User: Which surface of the target does this nanobody cover? The target is a DUF86 domain-containing protein.

Target sequence: MKGRFGDNARIEHIKECILEIETAMAGQSYEQFLENHVLRIAVVKWLEIIGEAANHISTELKERSTEIEWNKIISLRNIVVHEYFGINYHIIWEAATIFLNDLKIKIERINN

Starting nanobody: EVQLVESGGGLVQAGGSLRLSCVASGITLKDNMLAWYRQPPGNERDWVATIWFDSTDYADSVKGRFTVSRDNAKNTLYLQMNSLEPEDTATYYCWDNNHRIWGQGTLVTVSS

Folding the sequences together gives this model.
Amino acid sequence: MKGRFGDNARIEHIKECILEIETAMAGQSYEQFLENHVLRIAVVKWLEIIGEAANHISTELKERSTEIEWNKIISLRNIVVHEYFGINYHIIWEAATIFLNDLKIKIERINN
Amino acid sequence: EVQLVESGGGLVQAGGSLRLSCVASGITLKDNMLAWYRQPPGNERDWVATIWFDSTDYADSVKGRFTVSRDNAKNTLYLQMNSLEPEDTATYYCWDNNHRIWGQGTLVTVSS
């Protein structure tokens, strides 16, 4: 790895994953999300990547950007999808739609 | 040792209330996706409620009657069960999705 990843690289990675989720989810209803196994796997994976990137952001930046729920974002890296239980998909849907839309707005304010 | 221990079950008359607790040891519940399941006698384990931070979701059969909550300081997950019906009779289990562990269960019996 060439040098250390800085906070800016991690923030850009988060922004990229948000865009991927938005693009994949465009025009999808919750019912369509439930019926599309490949979409569900992809969204969960992108949420995990967002959480891992957030985990590596410095404490200093997190402390000066308290409007962002960093612990909630970081928790995404360990979400396990249990196909046999099915019930976690509603919360995953809310994360991928409502929570990420809010995060997108807040994260654009960092370094502006 | 890692454990989830449920308590608060018992015999209650229809229309009554119970509060179930699930205390964790050896792990921290904070930031985890947590759930309650129940297993009626002779049946499979059914999902009841899920909580992740301030997001909650409920099975249709318990919406408006049950409330899931947690107290991170006590490392405890709760299920408030109101307006109990005989069909709510089951062994209730807590589940930590992030650590993939079950509690041992607490029996709730609702009599008419």

Expert: It covers two helical stretches of the target, around K72 and I91, and the loop between them. The binder's CDR2 lies against the helices, while CDR3 and some framework residues meet the loop. Numbering is sequential along each chain, not by an antibody scheme. Every structure and outcome here is computed, and none is measured.

User: Call the best design so far the baseline. Were the binder to carry W52Q, how would it fare?

Expert: Likely far worse. In CDR2, W52 rests against target K72, L76, I91 and A95 and hydrogen-bonds to S75. Glutamine yields no reliable pose, probably because it cannot cover that largely nonpolar patch.

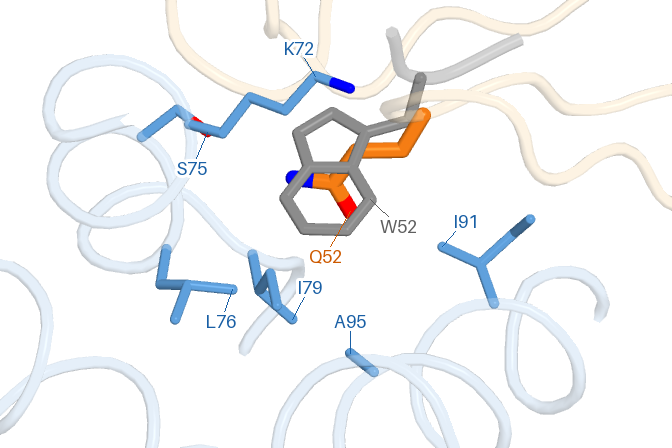
W52Q near target S75, L76 and I91, with the old side chain gray, the new one orange and target residues blue. These views use one predicted model apiece and draw its polar contacts as dashes; the discussion ignores those that don't recur across predictions.

User: If the baseline acquires T50M, which way does binding move?

Expert: Downward, the prediction says. T50 in CDR2 touches target I91, and methionine reaches N88 as well. The longer side chain may crowd this spot despite the added contact.

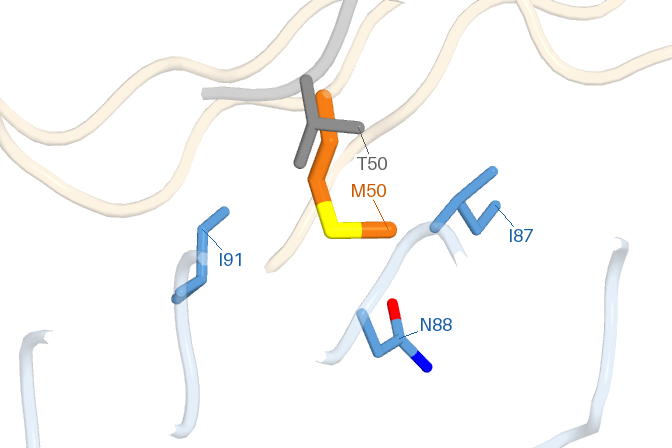
T50M beside target I87, N88 and I91.

User: So if I introduce N97L, does binding go down?

Expert: Yes, it is predicted to drop. N97 in CDR3 lies against V80 of the target's loop, whereas leucine only grazes target H82. The extra nonpolar surface seems to find no good partner.

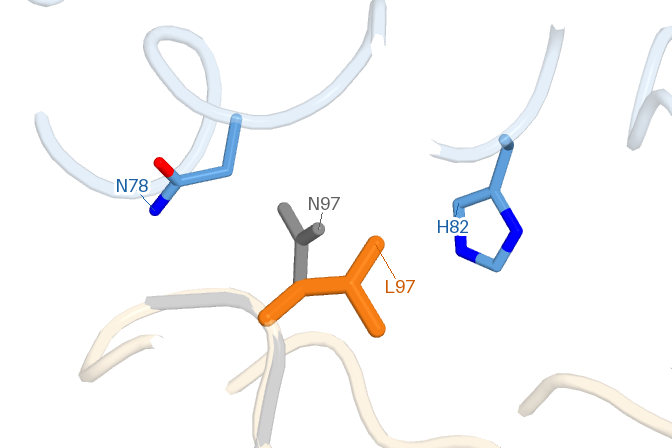
N97L near target N78 and H82, with the old binder laid onto the new pose.

User: Is the W52G variant a better binder than the baseline?

Expert: No, it is predicted to be far poorer. Glycine removes the entire side chain that spans the two target helices, and no dependable pose remains.

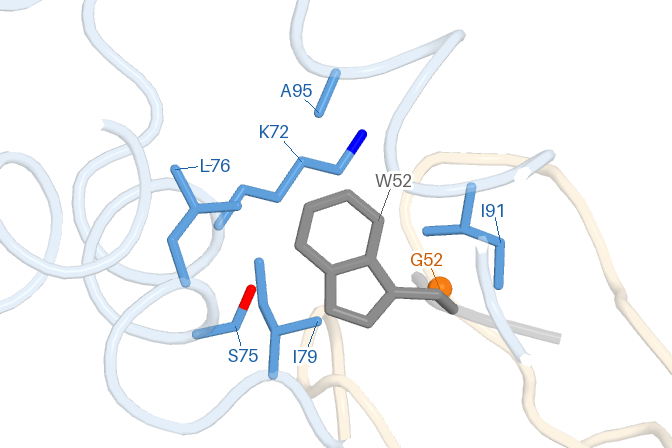
W52G among target K72, S75, L76, I91 and A95.

User: Does D57N compromise binding?

Expert: Yes, predicted binding weakens. Both residues at this CDR2 position touch target H90, so the contacts do not explain it. Since their shapes are so similar, the lost negative charge may matter.

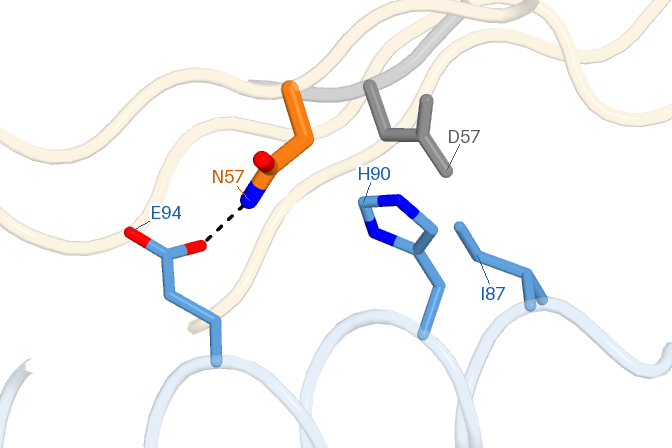
D57N near target I87, H90 and E94.

User: True or false: the F53N variant would outperform the baseline.

Expert: True, it is expected to bind better, and it becomes the baseline. F53 in CDR2 leans on target N71 and K72; asparagine keeps the K72 contact and adds a hydrogen bond to it. A small polar group plausibly suits these polar neighbours.

The pose also shifts. Binder D31 now touches target K72 but nears the like-charged E69, and binder W52 trades packing against K72 for a hydrogen bond to its backbone. Binder Y37 and N97 leave target F85 and V80, respectively.

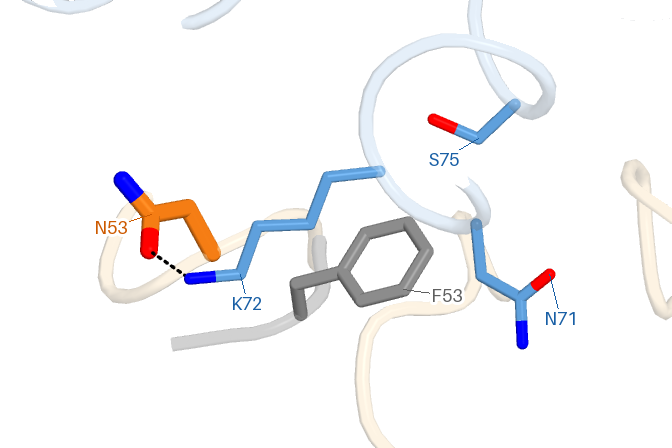
F53N beside target N71, K72 and S75.

User: Were the binder to carry W52F, how would it fare?

Expert: Likely far worse, with no trustworthy pose. W52 now hydrogen-bonds to target S75 and the K72 backbone while touching L76, I91, A95 and F99. Phenylalanine is smaller and lacks the ring NH, which suggests that aromatic character alone is insufficient.

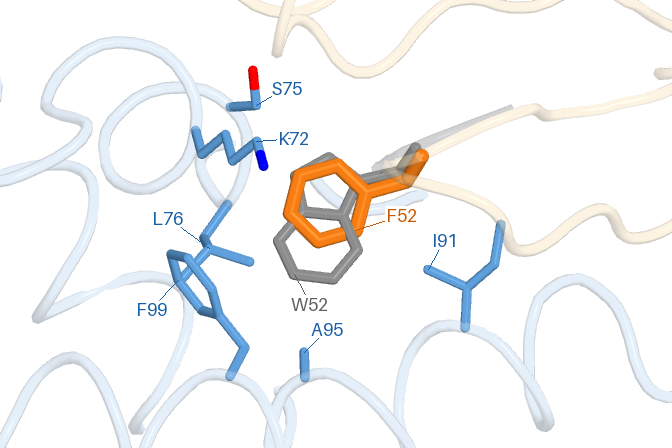
W52F among target K72, S75, L76 and F99.

User: If the baseline acquires R100W, which way does binding move?

Expert: Sharply downward, by prediction. R100 in CDR3 forms a salt bridge with target E52, although it sits near the positive target R77. Tryptophan gives no convincing pose, perhaps through lost charge or added bulk.

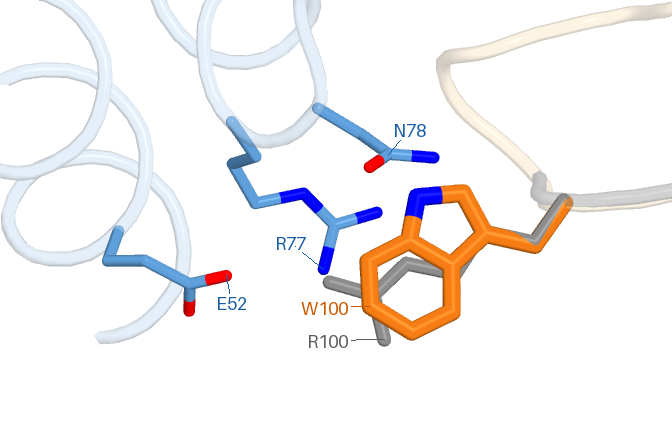
R100W near target E52, R77 and N78, with the variant laid onto the earlier pose.

User: If I introduce D31H, does binding go down?

Expert: Yes, predicted binding falls steeply. D31 in CDR1 makes a salt bridge with target K72, close to the negative E69. With histidine, the binder cannot be placed with confidence; the ring may fit poorly beside the lysine.

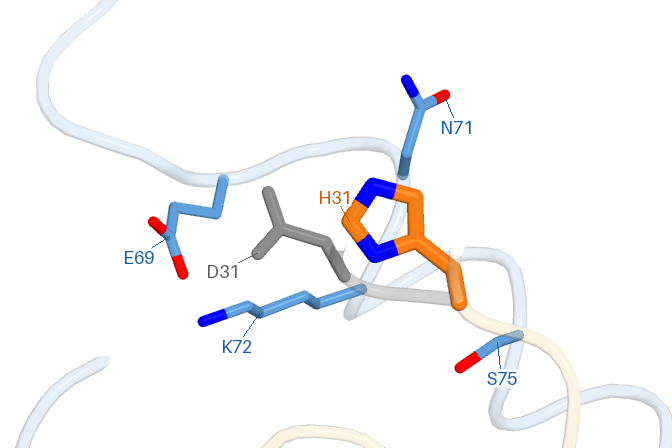
D31H near target E69, N71 and K72.

User: Is the T50W variant a better binder than the baseline?

Expert: No, it is modelled as far poorer. In this baseline, T50 hydrogen-bonds to target N88 and nestles against N88 and I91. The variant adopts a different pose, with tryptophan on target V38, I41, A42, K45 and W46. As with methionine, the original site probably lacks room.

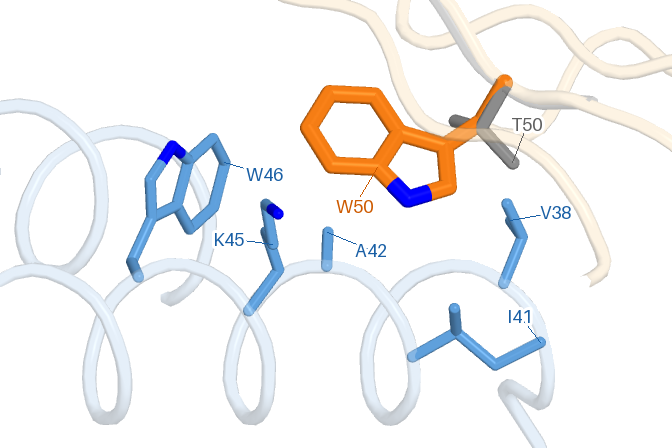
T50W near target V38, I41, A42, K45 and W46, with the old binder laid onto the new pose.

User: Does D31Q compromise binding?

Expert: No, it is predicted to roughly match the baseline, which keeps D31. Glutamine gives up both the salt bridge to target K72 and the repulsion from E69. It touches those two residues and N71, hydrogen-bonding to the N71 backbone. Binder M33 gains contacts with target S75 and I79, while binder W52 gains packing against K72 but loses its S75 bond. These changes may cancel, and the salt bridge appears dispensable.

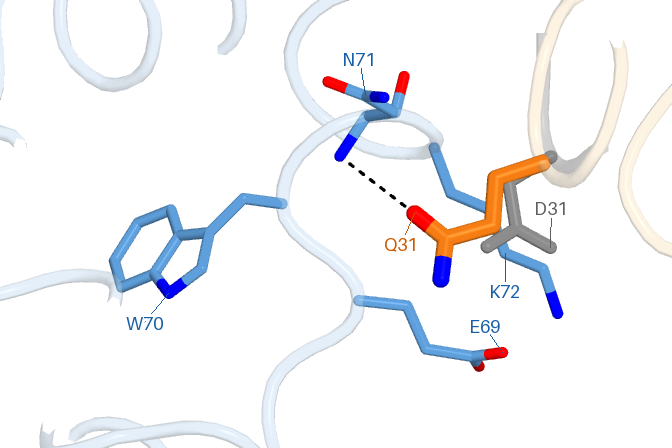
D31Q beside target E69, N71 and K72.

User: True or false: the D57T variant would outperform the baseline.

Expert: False, it is expected to do far worse. D57 now hydrogen-bonds to the target backbone from N88 through I91, where a helix begins. Threonine touches N88 and I91 without those bonds, and the binder's framework W47 loses target I87. Exposed backbone NH groups at a helix start welcome a carboxylate, which could also explain the asparagine result.

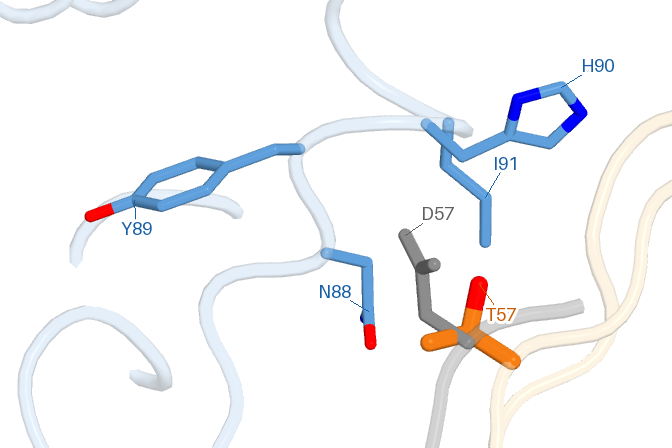
D57T beside target N88, Y89, H90 and I91.

User: Were the binder to carry W52I, how would it fare?

Expert: Likely far worse, with no reliable placement. Isoleucine is hydrophobic, but its side chain cannot hydrogen-bond to target S75 or K72, and it probably covers too little of the patch around L76.

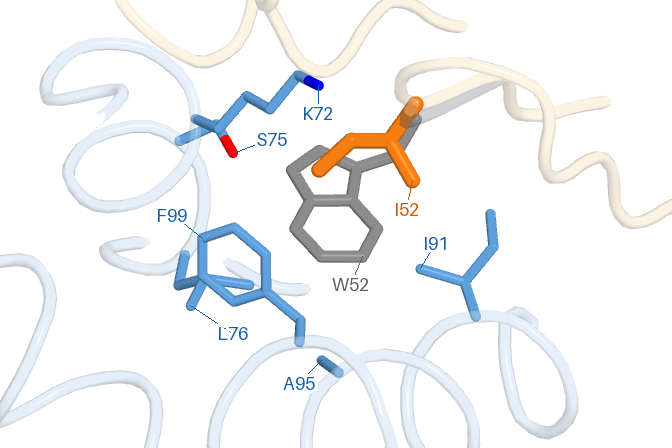
W52I near target S75, L76 and F99, with the variant laid onto the earlier pose.

User: If the baseline acquires S55K, which way does binding move?

Expert: Far downward, in the prediction. S55 in CDR2 touches target I91 and E94 and hydrogen-bonds to the latter. Lysine could in principle pair with that glutamate, yet no credible pose emerges. It may be too long for the space.

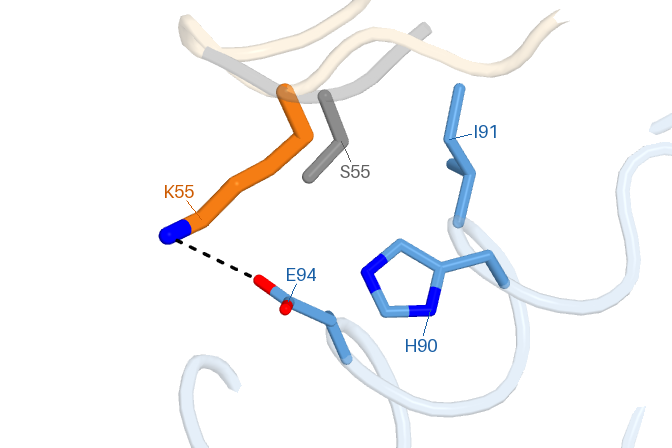
S55K beside target H90, I91 and E94.

User: If I introduce N98D, does binding go down?

Expert: No, it is predicted to rise, and this swap joins F53N in the baseline. N98 in CDR3 has backbone-mediated hydrogen bonds with target N71 and R77; aspartate keeps only the contact with S75. Elsewhere, binder M33 meets target I79, binder W52 rests against K72 again, and the binder's T56 backbone bonds to target H90. Binder N97 loses its bond to the target's S75 backbone and its packing against N78. The benefit may come from this resettling, since the local contacts do not explain it.

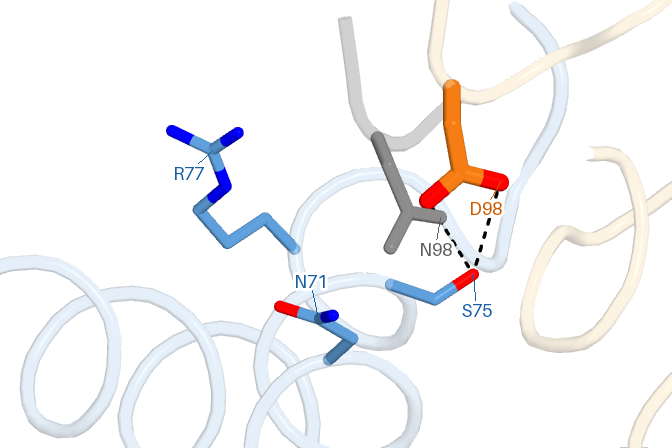
N98D near target N71, S75 and R77.

User: Is the M33A variant a better binder than the baseline?

Expert: No, it is predicted to be far poorer. M33 in CDR1 lies against I79 in the target's loop. Alanine presumably falls short of that hydrophobic partner, and the pose becomes uncertain.

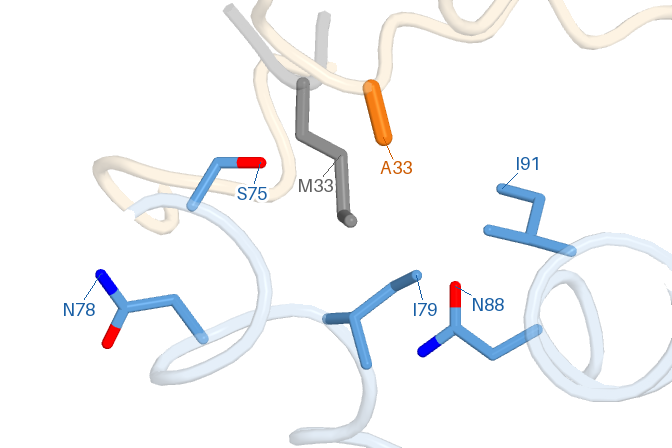
M33A near target S75, N78 and I79.

User: Does N97F compromise binding?

Expert: Yes, severely, according to the prediction. N97 here hydrogen-bonds to the backbone of target N78. A phenyl ring cannot do that, and no dependable pose results. Together with leucine, this suggests the position prefers something small and polar.

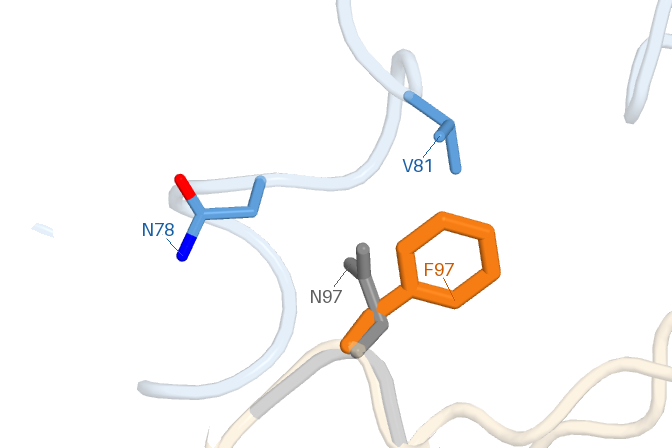
N97F near target N78 and V81, with the variant laid onto the earlier pose.

User: True or false: the S55V variant would outperform the baseline.

Expert: True, it is predicted to bind better, and the swap is kept. Valine loses serine's hydrogen bond to target E94, but still touches I91 and E94 and adds H90. Compact nonpolar bulk seems to fit against this helix where lysine does not.

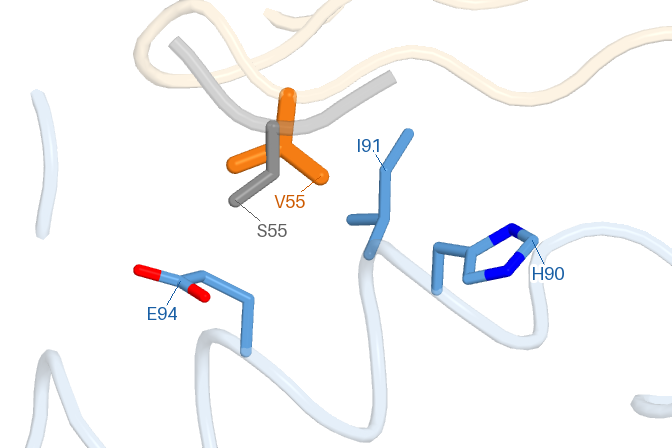
S55V beside target H90, I91 and E94.

User: Were this baseline to carry M33A, how would it fare?

Expert: Likely far worse again. M33 now touches both I79 and V81 on the target, while alanine offers only a backbone hydrogen bond to S75. Binder N53 and D98 pick up target F99 and N78, respectively, but that apparently cannot replace the hydrophobic packing.

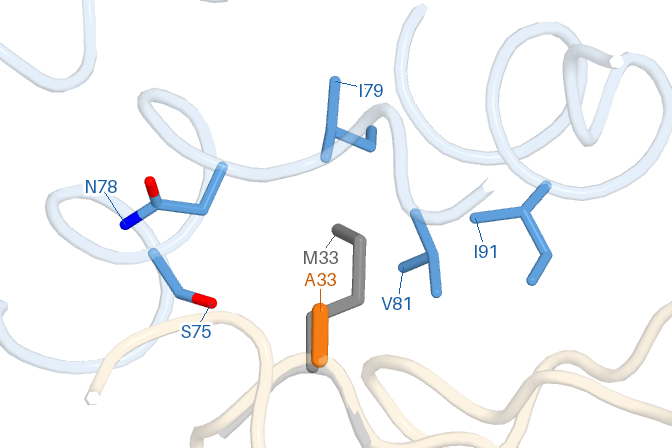
M33A near target S75, I79 and V81.

User: Which design comes out best overall?

Expert: The one carrying F53N, S55V and N98D. It is predicted to bind far better than the start, with a confidently modelled interface.

Final nanobody: EVQLVESGGGLVQAGGSLRLSCVASGITLKDNMLAWYRQPPGNERDWVATIWNDVTDYADSVKGRFTVSRDNAKNTLYLQMNSLEPEDTATYYCWDNDHRIWGQGTLVTVSS

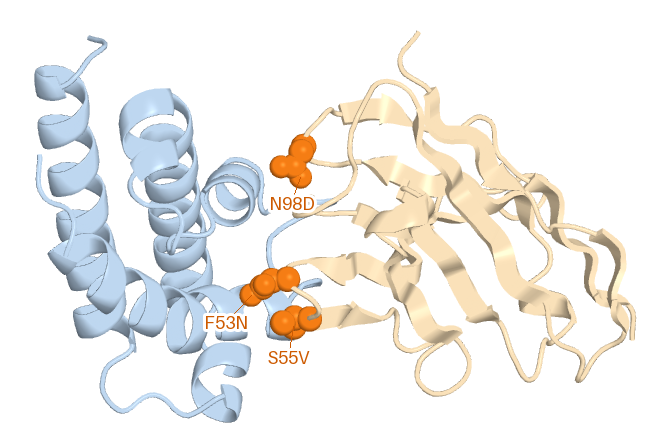
The whole final complex, with the target pale blue, the binder pale orange and the side chains that differ from the start as orange spheres.

User: What does this target want from a binder?

Expert: The predictions favor an interface built around CDR2. Tryptophan at binder position 52 covers target L76, I91, A95 and F99 while hydrogen-bonding to S75 and K72. Binder D57 meets the backbone at the start of a target helix, and M33 in CDR1 supplies hydrophobic reach to target I79 and V81. Framework Y37 and W47 also touch the target's loop, though no swap tests them.

Around these, the predictions favor compact binder residues: threonine at 50, asparagine at 53 and 97, valine at 55 and aspartate at 98. Arginine is preferred to tryptophan at 100, and position 31 accepts aspartate or glutamine but not histidine. They argue against shrinking binder W52 or M33, neutralizing D57, enlarging T50, placing lysine at 55, or putting bulky nonpolar side chains at 97.